# Nanobody mutations at the surface of Immunity protein 8

The nanobody covers a patch of Immunity protein 8, from Xanthomonadaceae, where a strand with an accessible backbone lies beside a helix. Aromatic and aliphatic side chains from both elements form a hydrophobic surface, with charged residues nearby.

Target sequence: MRYLIDLDVTTNLAAGRDIEQLLPERYEMDQLVIRYVSIERNKPNSWRVCLCEVLDNGTPGFIDIYEFEPVDPDLPFGDEWMFDSIESALKFAENALEARHDRYVNRGLIQDEFKDRYHPEW

Starting nanobody: EVQLVESGGGLVQPGGSLRLSCAASGFTLSKYYMSWVRQAPGKGLEWIGTIDQDDSAAYNPSLKSLVTISRDNSKNTLYLQMNSLRAEDTATYYCAAARWFPFKRDLGEFDYWGQGTTVTVSS

Backbone model:
């Protein structure tokens, strides 16, 4: 898995490129909950942070976590927050969502990390 | 005794602007996550935004373009600036305080609530 270095994180967000991170998991009633955060630019001075929590619906032939069932059906696209700066978006993700500065990847790569982390035998 | 008192509500024309205030007493406002939440008639609570202890604000994406949250720690007062108001913005507006950042699922988790101030946007 290729993690972005801090300069790439800042550069990608400033350029309007989406980044994501697979967060530490949690369990709900013995069921694995997959958690991930995405950060994207909405407008030149506006960044959106999204937290998605989904059930592990994976199989060896299906690792598309973006299609997994949301834990809260009333939040099918998770929680969302808007920020006026890259710094405030990253600070929030780290302080409130358990993100780590050294674990971001480009959009679309967390599915491989999901498989490697939770289902390495597939 | 801890109190949060909202003020500045009232009748406003569509397209108008309004600034709400929330005066805090009995605690230091800057030690809390301070939020604005609204409730339209017959509807549930809707989170507007939250300002952290360092004056960094997070907003509901659907409202981000209409609102700005600020505070004046010397007056122990939180503000909500609202612009380009429409009839759908008619609601009771509350300020609320928590020690933790509020998530949409847990809007009932605030330590302190104000009594609310009503904003009516005329049709």
């Amino acid at each position: 898995m290729r993690y972005l270095i801090d300069l790439d994180v800042t550069t990608n967000l400033a350029a309007g490129r989406d980044i994501e991170q697979l967060l530490p998991e949690r369990y709900e009633m013995d069921q694995l909950v997959i958690r991930y955060v995405s950060i994207e630019r909405n407008k030149p001075n506006s960044w959106r942070v999204c937290l998605c929590e989904v059930l592990d619906n994976g199989t060896p032939g299906f690792i598309d976590i973006y299609e997994f069932e949301p834990v809260d059906p009333d939040l099918p696209f998770g929680d969302e927050w808007m920020f006026d700066s890259i710094e405030s978006a990253l600070k929030f993700a780290e302080n409130a969502l358990e993100a780590r500065h050294d674990r971001y990847v480009n959009r679309g790569l967390i599915q491989d990390e999901f498989k490697d982390r939770y289902h390495p035998e597939w | 005794e801890v109190q949060l008192v909202e003020s500045g509500g009232g009748l406003v024309q569509p397209g108008g602007s309004l600034r709400l205030s929330c005066a805090a007493s009995g605690f230091t406002l800057s030690k809390y996550y301070m939020s604005w939440v609204r409730q339209a008639p017959g509807k549930g609570l809707e989170w507007i935004g939250t300002i952290d202890q360092d004056d960094s604000a997070a907003y509901n994406p659907s409202l981000k373009s209409l609102v700005t949250i600020s505070r004046d720690n010397s007056k122990n007062t939180l503000y909500l600036q609202m612009n380009s108001l429409r009839a759908e913005d008619t609601a009771t507006y509350y300020c609320a305080a928590a020690r933790w950042f509020p998530f949409k699922r847990d809007l009932g988790e605030f330590d302190y609530w104000g009594q609310g101030t009503t904003v009516t946007v005329s049709s």

All structures and binding effects described here are computed, and none has been measured at the bench. Residues are numbered sequentially along each chain, without an antibody numbering scheme.

In the starting model, the nanobody's CDR2 runs alongside the target strand at Met82 and reaches Lys91 on the helix. CDR3 and framework Trp47 gather around target Trp81. Each trial is compared with the parent, meaning the best design up to that point.

## Trial 1: aspartate 52 to lysine

Asp52 in CDR2 forms a salt bridge with target Lys91, and lysine reverses its charge. The mutation is predicted to be harmful. The variant has no reliable pose, but a likely explanation is that an attraction to Lys91 becomes a repulsion.

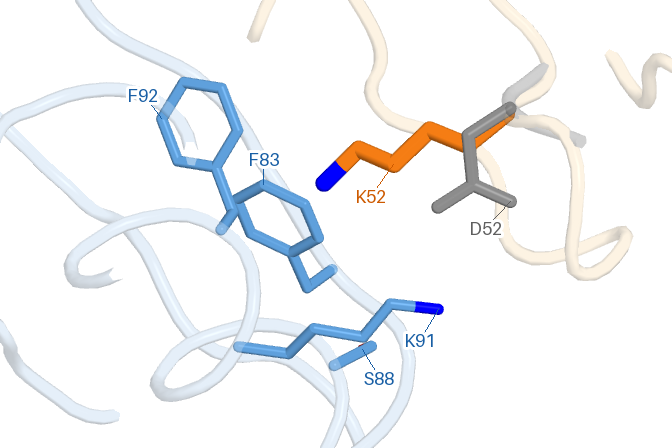
Aspartate 52 (gray) to lysine (orange), laid onto the parent's pose, with target Phe83, Ser88, Lys91 and Phe92 in blue. The close-ups each come from a single predicted structure, whose polar contacts are dashed; a bond that most other predictions lack is treated as absent in the text.

## Trial 2: alanine 58 to leucine

The methyl group of CDR2 Ala58 rests against target Trp81 and Phe83. Enlarging it to leucine is expected to reduce affinity. The complex cannot be modelled with confidence, perhaps because the aromatic rings leave too little room for a longer side chain, however hydrophobic.

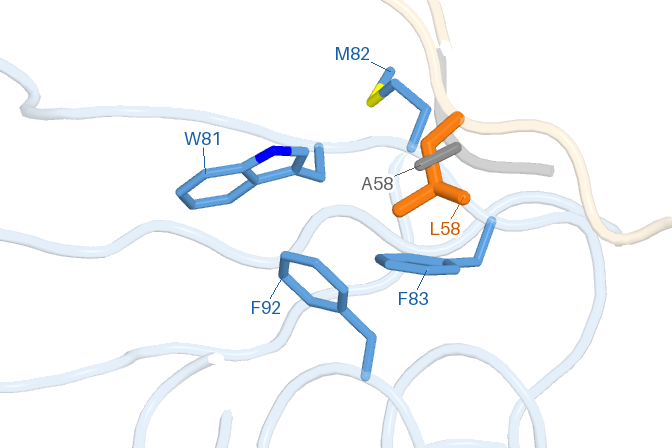
Alanine 58 to leucine, with target Trp81, Met82, Phe83 and Phe92.

## Trial 3: arginine 105 to tyrosine

Arg105 in CDR3 sits near another positive charge, target Arg26. Neutral tyrosine is predicted to be harmful here. With the binding geometry now uncertain, no contacts explain the result, though it suggests that arginine offers something that outweighs the apparent repulsion.

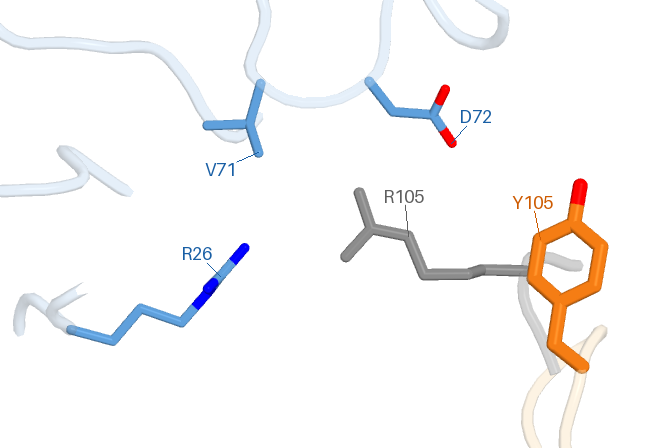
Arginine 105 to tyrosine, with target Arg26, Val71 and Asp72.

## Trial 4: tyrosine 59 to isoleucine

The backbone of CDR2 Tyr59 hydrogen-bonds to the backbone of target Met82. Isoleucine in its place is expected to reduce affinity, so the starting design remains the parent. No dependable pose emerges. Isoleucine could in principle make the same bond, which hints that the tyrosine side chain has a role of its own.

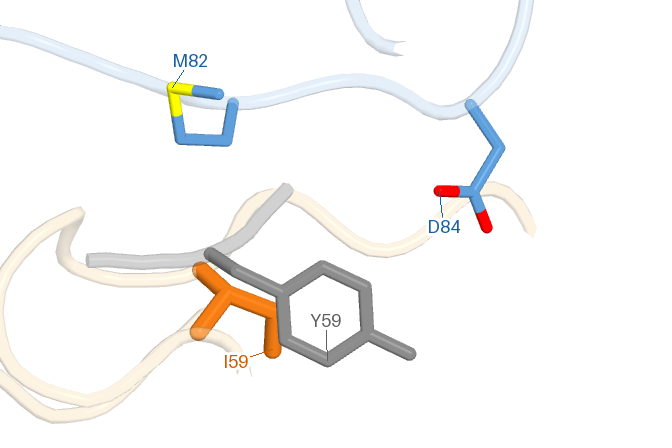
Tyrosine 59 to isoleucine, with target Met82 and Asp84.

## Trial 5: aspartate 55 to glycine

Asp55 lies in CDR2 and makes no consistent contact with the target. Removing its side chain is predicted to be helpful, and Gly55 is carried forward. The glycine makes no lasting contact either, so the benefit is probably indirect. It may ease a turn in the loop or relieve charge crowding near the nanobody's Asp52 and Asp54.

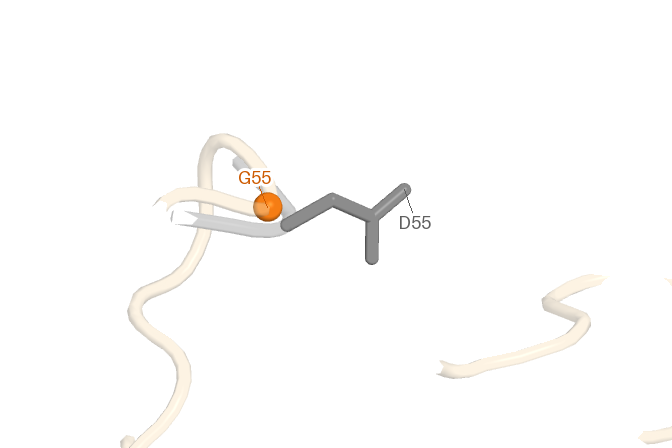
Aspartate 55 to glycine, with no target residue near enough to be drawn.

## Trial 6: tryptophan 100 to arginine

Trp100 in CDR3 is a large aromatic residue with no regular partner on the target. The change to arginine is expected to enhance affinity and joins Gly55 in the parent. Arg100 also finds no stable partner, so the contacts leave the gain unexplained. A charged side chain may simply be more comfortable in a position that the target does not bury.

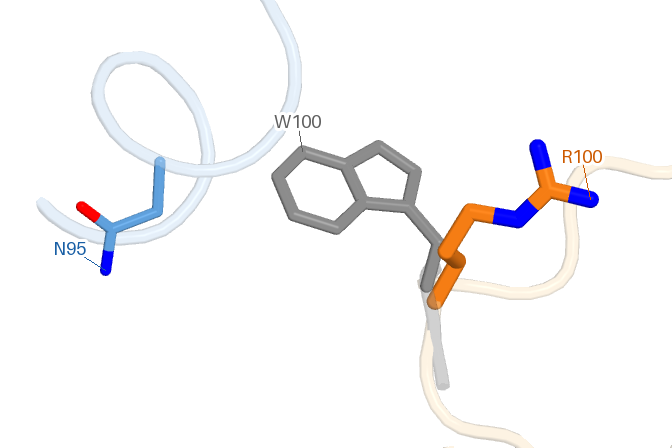
Tryptophan 100 to arginine, with target Asn95.

## Trial 7: aspartate 52 to glutamate and phenylalanine 101 to aspartate

One mutation lengthens the CDR2 acid paired with target Lys91. The other replaces CDR3 Phe101, which lies against target Trp81 and Phe92, with a small acid. Together they are predicted to be very harmful, and the nanobody cannot be placed reliably. Burying a carboxylate among aromatic rings would be costly, and glutamate might misalign the salt bridge, but this trial cannot separate the two effects.

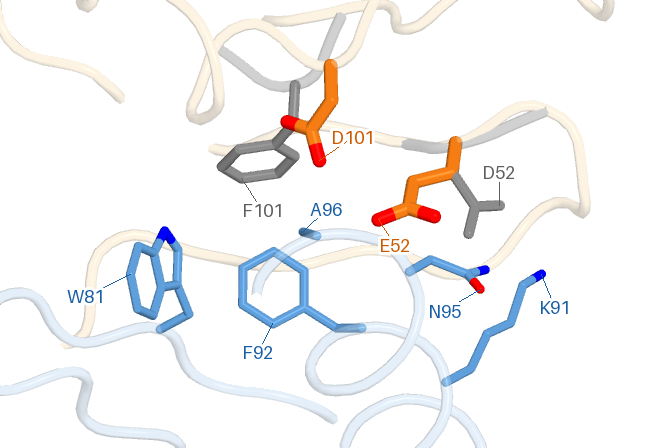
Aspartate 52 to glutamate and phenylalanine 101 to aspartate, laid onto the parent's pose, with target Trp81, Lys91, Phe92, Asn95 and Ala96.

## Trial 8: phenylalanine 101 to leucine

Here Phe101 changes alone, offering target Trp81 and Phe92 an aliphatic side chain in place of a ring. This is expected to reduce affinity sharply. Leu101 still touches Phe92 and reaches target Asn95 and Ala96, but it loses Trp81. Elsewhere, the nanobody's Ser56 settles against target Ser88. The added contacts along the helix apparently cannot replace a ring that spans helix and strand.

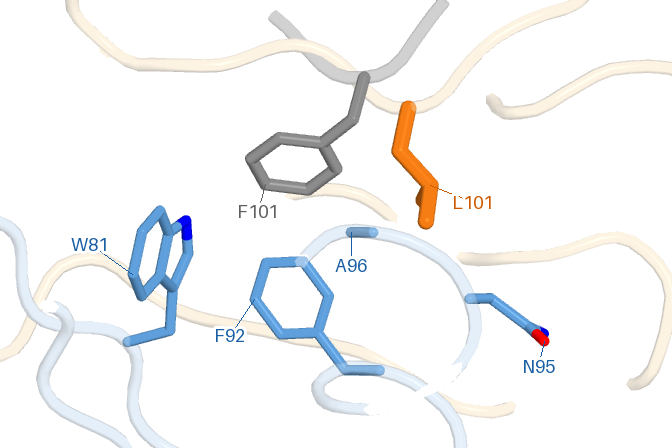
Phenylalanine 101 to leucine, with target Trp81, Phe92, Asn95 and Ala96.

## Trial 9: tyrosine 59 to threonine

Tyr59, the backbone partner of target Met82, becomes a small polar residue common in strands. The mutation is predicted to be strongly harmful. Thr59 retains the backbone hydrogen bond, so the contacts do not account for the loss. Taken with the isoleucine result, this suggests that the tyrosine ring supports the local shape of the nanobody in a way that these branched side chains cannot.

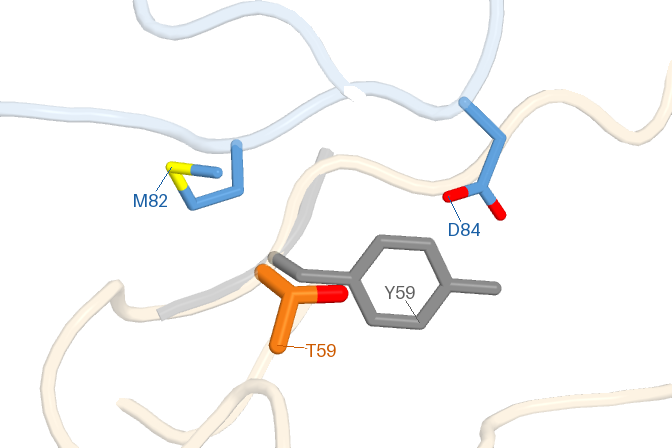
Tyrosine 59 to threonine, with target Met82 and Asp84.

## Trial 10: phenylalanine 103 to arginine

In the parent, CDR3 Phe103 nestles against target Trp81, Ala96 and Leu97. Arginine at this position is expected to reduce affinity greatly. It leaves those partners and forms a salt bridge with target Glu53, while coming close to the positive charge of target Arg35. The nanobody's Phe101 picks up Ala96, and its framework Pro61 loses contact with Trp81. An ion pair next to a like charge is probably poor compensation for the hydrophobic packing given up.

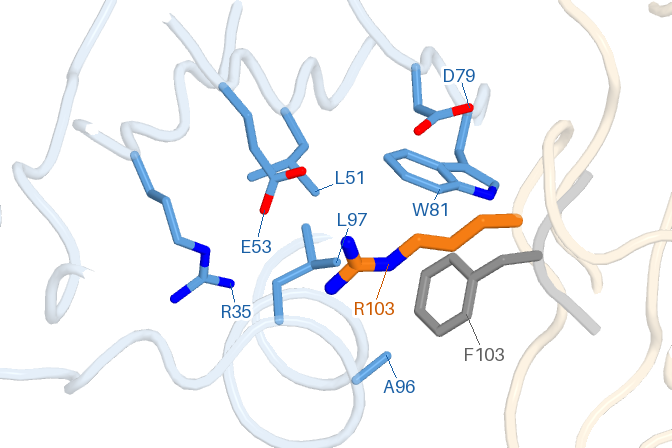
Phenylalanine 103 to arginine, with target residues including Arg35, Glu53, Trp81, Ala96 and Leu97.

## Trial 11: phenylalanine 101 to valine

The ring of Phe101, in contact with target Trp81 and Phe92, gives way to a short, branched side chain. Valine is predicted to be harmful, and the parent keeps its phenylalanine. Val101 holds both aromatic partners and adds target Ala96.

Its neighbors in the nanobody shift too. Ala58 reaches target Phe92, Phe103 trades target Ala96 for Leu51 and Asp79, and Pro61 loses target Trp81. Valine's own contact with Trp81 may be why it costs less than leucine, although it presumably fills the space less well than a ring.

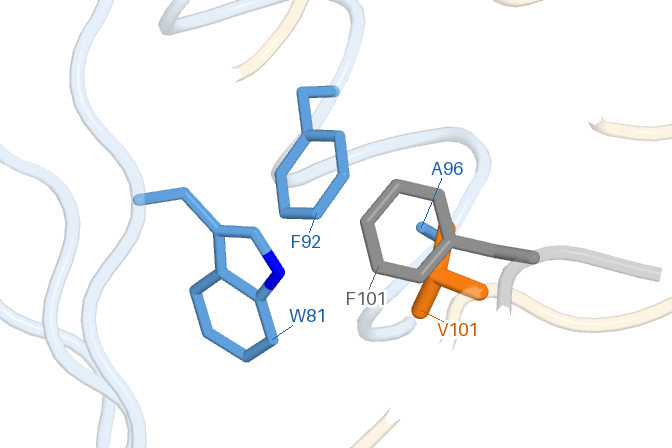
Phenylalanine 101 to valine, with target Trp81, Phe92 and Ala96.

## Trial 12: serine 56 to aspartate and alanine 57 to valine

These CDR2 neighbors only graze the target, Ser56 at Ser88 and Lys91, and Ala57 at Met82 and Phe83. The double mutation is expected to enhance affinity, and both changes enter the parent.

Asp56 now sits against Ser88 and Lys91 and forms a salt bridge with the lysine, while Val57 remains as peripheral as the alanine was. Added attraction to Lys91 is the plausible reason, but neither mutation is tested alone, so the credit belongs to the pair.

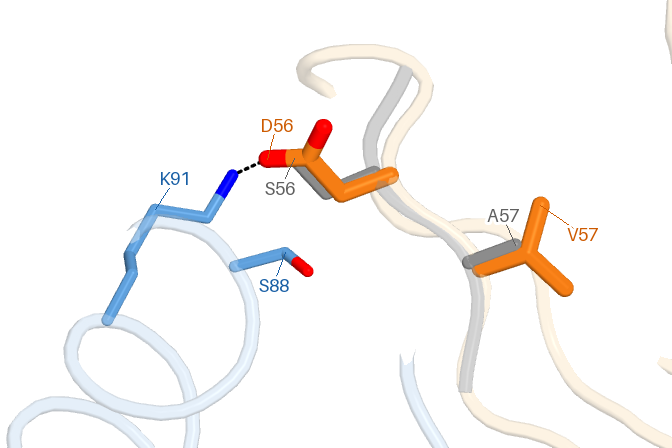
Serine 56 to aspartate and alanine 57 to valine, with target Ser88 and Lys91.

## Trial 13: phenylalanine 101 to tyrosine

This mutation adds a hydroxyl to the ring that meets target Trp81 and Phe92. The addition is predicted to be harmful. Tyr101 keeps both partners, and the nanobody's Arg105 gains contact with target Asp72, so the contacts show no obvious defect. The hydroxyl may be paying a price for leaving water and entering a nonpolar site.

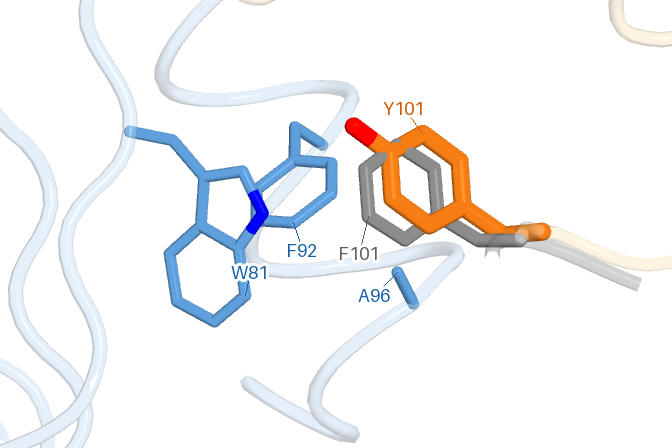
Phenylalanine 101 to tyrosine, with target Trp81, Phe92 and Ala96.

## Trial 14: valine 57 to isoleucine and lysine 104 to glycine

Val57 in CDR2 brushes target Met82 and Phe83, and Lys104 in CDR3 just reaches target Asp79. Changing both is expected to reduce affinity by a wide margin. Ile57 makes the same glancing contacts, whereas Gly104 has no persistent contact. Glycine may loosen CDR3, and it removes a positive charge near an acid, but a cost from the isoleucine cannot be excluded.

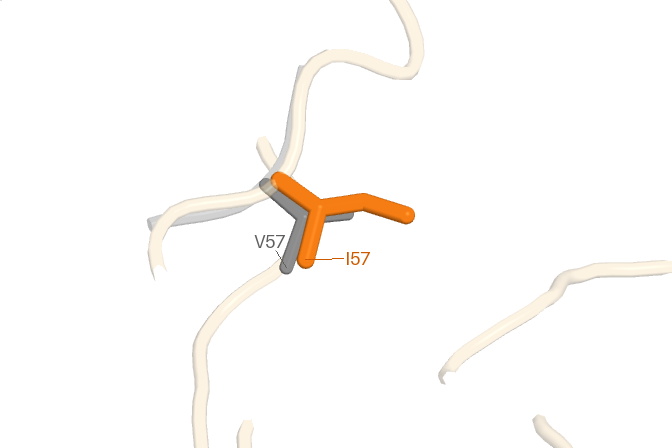
Valine 57 to isoleucine, with no target residue close enough to appear.

## Trial 15: proline 102 to isoleucine

Pro102 sits between the two phenylalanines of CDR3 without steadily engaging the target itself. Isoleucine here is predicted to be helpful and is kept. Ile102 likewise has no lasting contact, but nearby Lys104 gains a salt bridge with target Asp79. Releasing proline's backbone constraint may let the loop present that lysine better.

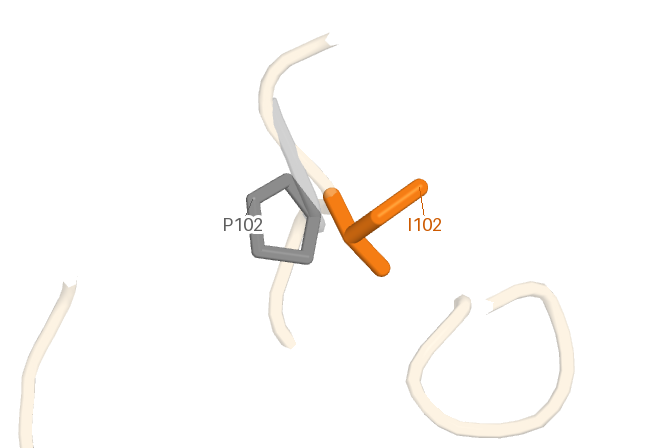
Proline 102 to isoleucine, with no target residue within drawing range.

## Trial 16: tyrosine 59 to proline

Tyr59, hydrogen-bonded through its main chain to target Met82, is replaced by a residue whose side chain closes onto the backbone. Proline is predicted to be severely harmful, and the parent stays as it is. No trustworthy pose results. Proline lacks an amide hydrogen and fits strands poorly, so it probably disturbs the backbone pairing, besides removing the tyrosine ring.

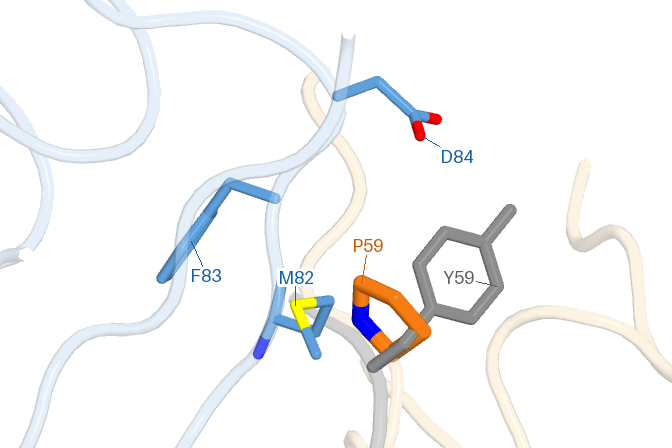
Tyrosine 59 to proline, laid onto the parent's pose, with target Met82, Phe83 and Asp84.

## The final design

The best design of the series carries aspartate 55 to glycine, serine 56 to aspartate, alanine 57 to valine, tryptophan 100 to arginine and proline 102 to isoleucine. Together these mutations are expected to enhance affinity greatly over the start, and the interface is modelled with confidence.

Final nanobody: EVQLVESGGGLVQPGGSLRLSCAASGFTLSKYYMSWVRQAPGKGLEWIGTIDQDGDVAYNPSLKSLVTISRDNSKNTLYLQMNSLRAEDTATYYCAAARRFIFKRDLGEFDYWGQGTTVTVSS

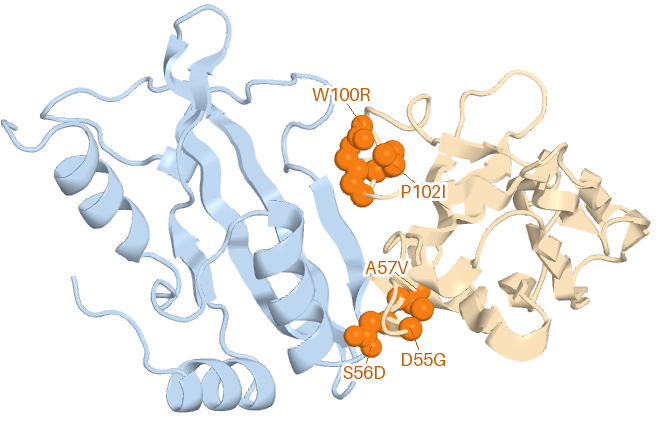
The whole final complex, with the target in pale blue, the nanobody in pale orange and the side chains that differ from the start as orange spheres.

## What this target wants from a binder

The predictions favor close hydrophobic packing around target Trp81. The nanobody's Phe101 links that residue to target Phe92, and Phe103 links it to Ala96 and Leu97, while Trp47, a small Ala58 and Pro61 complete the cover. Phenylalanine is preferred over leucine, valine and tyrosine at 101, and over arginine at 103. Leucine's extra bulk at 58 is disfavored.

Along the strand, the models favor backbone pairing with target Met82, with tyrosine at nanobody position 59. Isoleucine, threonine and proline are all best avoided there, even when the hydrogen bond survives.

Around this core, the favored design matches charges. Its Asp52, Asp54 and Asp56 surround target Lys91, and a positive charge at 52 is disfavored. Its Lys64, Lys104 and Arg105 pair with target Asp84, Asp79 and Asp72, respectively. The predictions also favor Gly55, Arg100 and Ile102, none of which steadily touches the target, so the loop positions beside the contact residues deserve attention as well.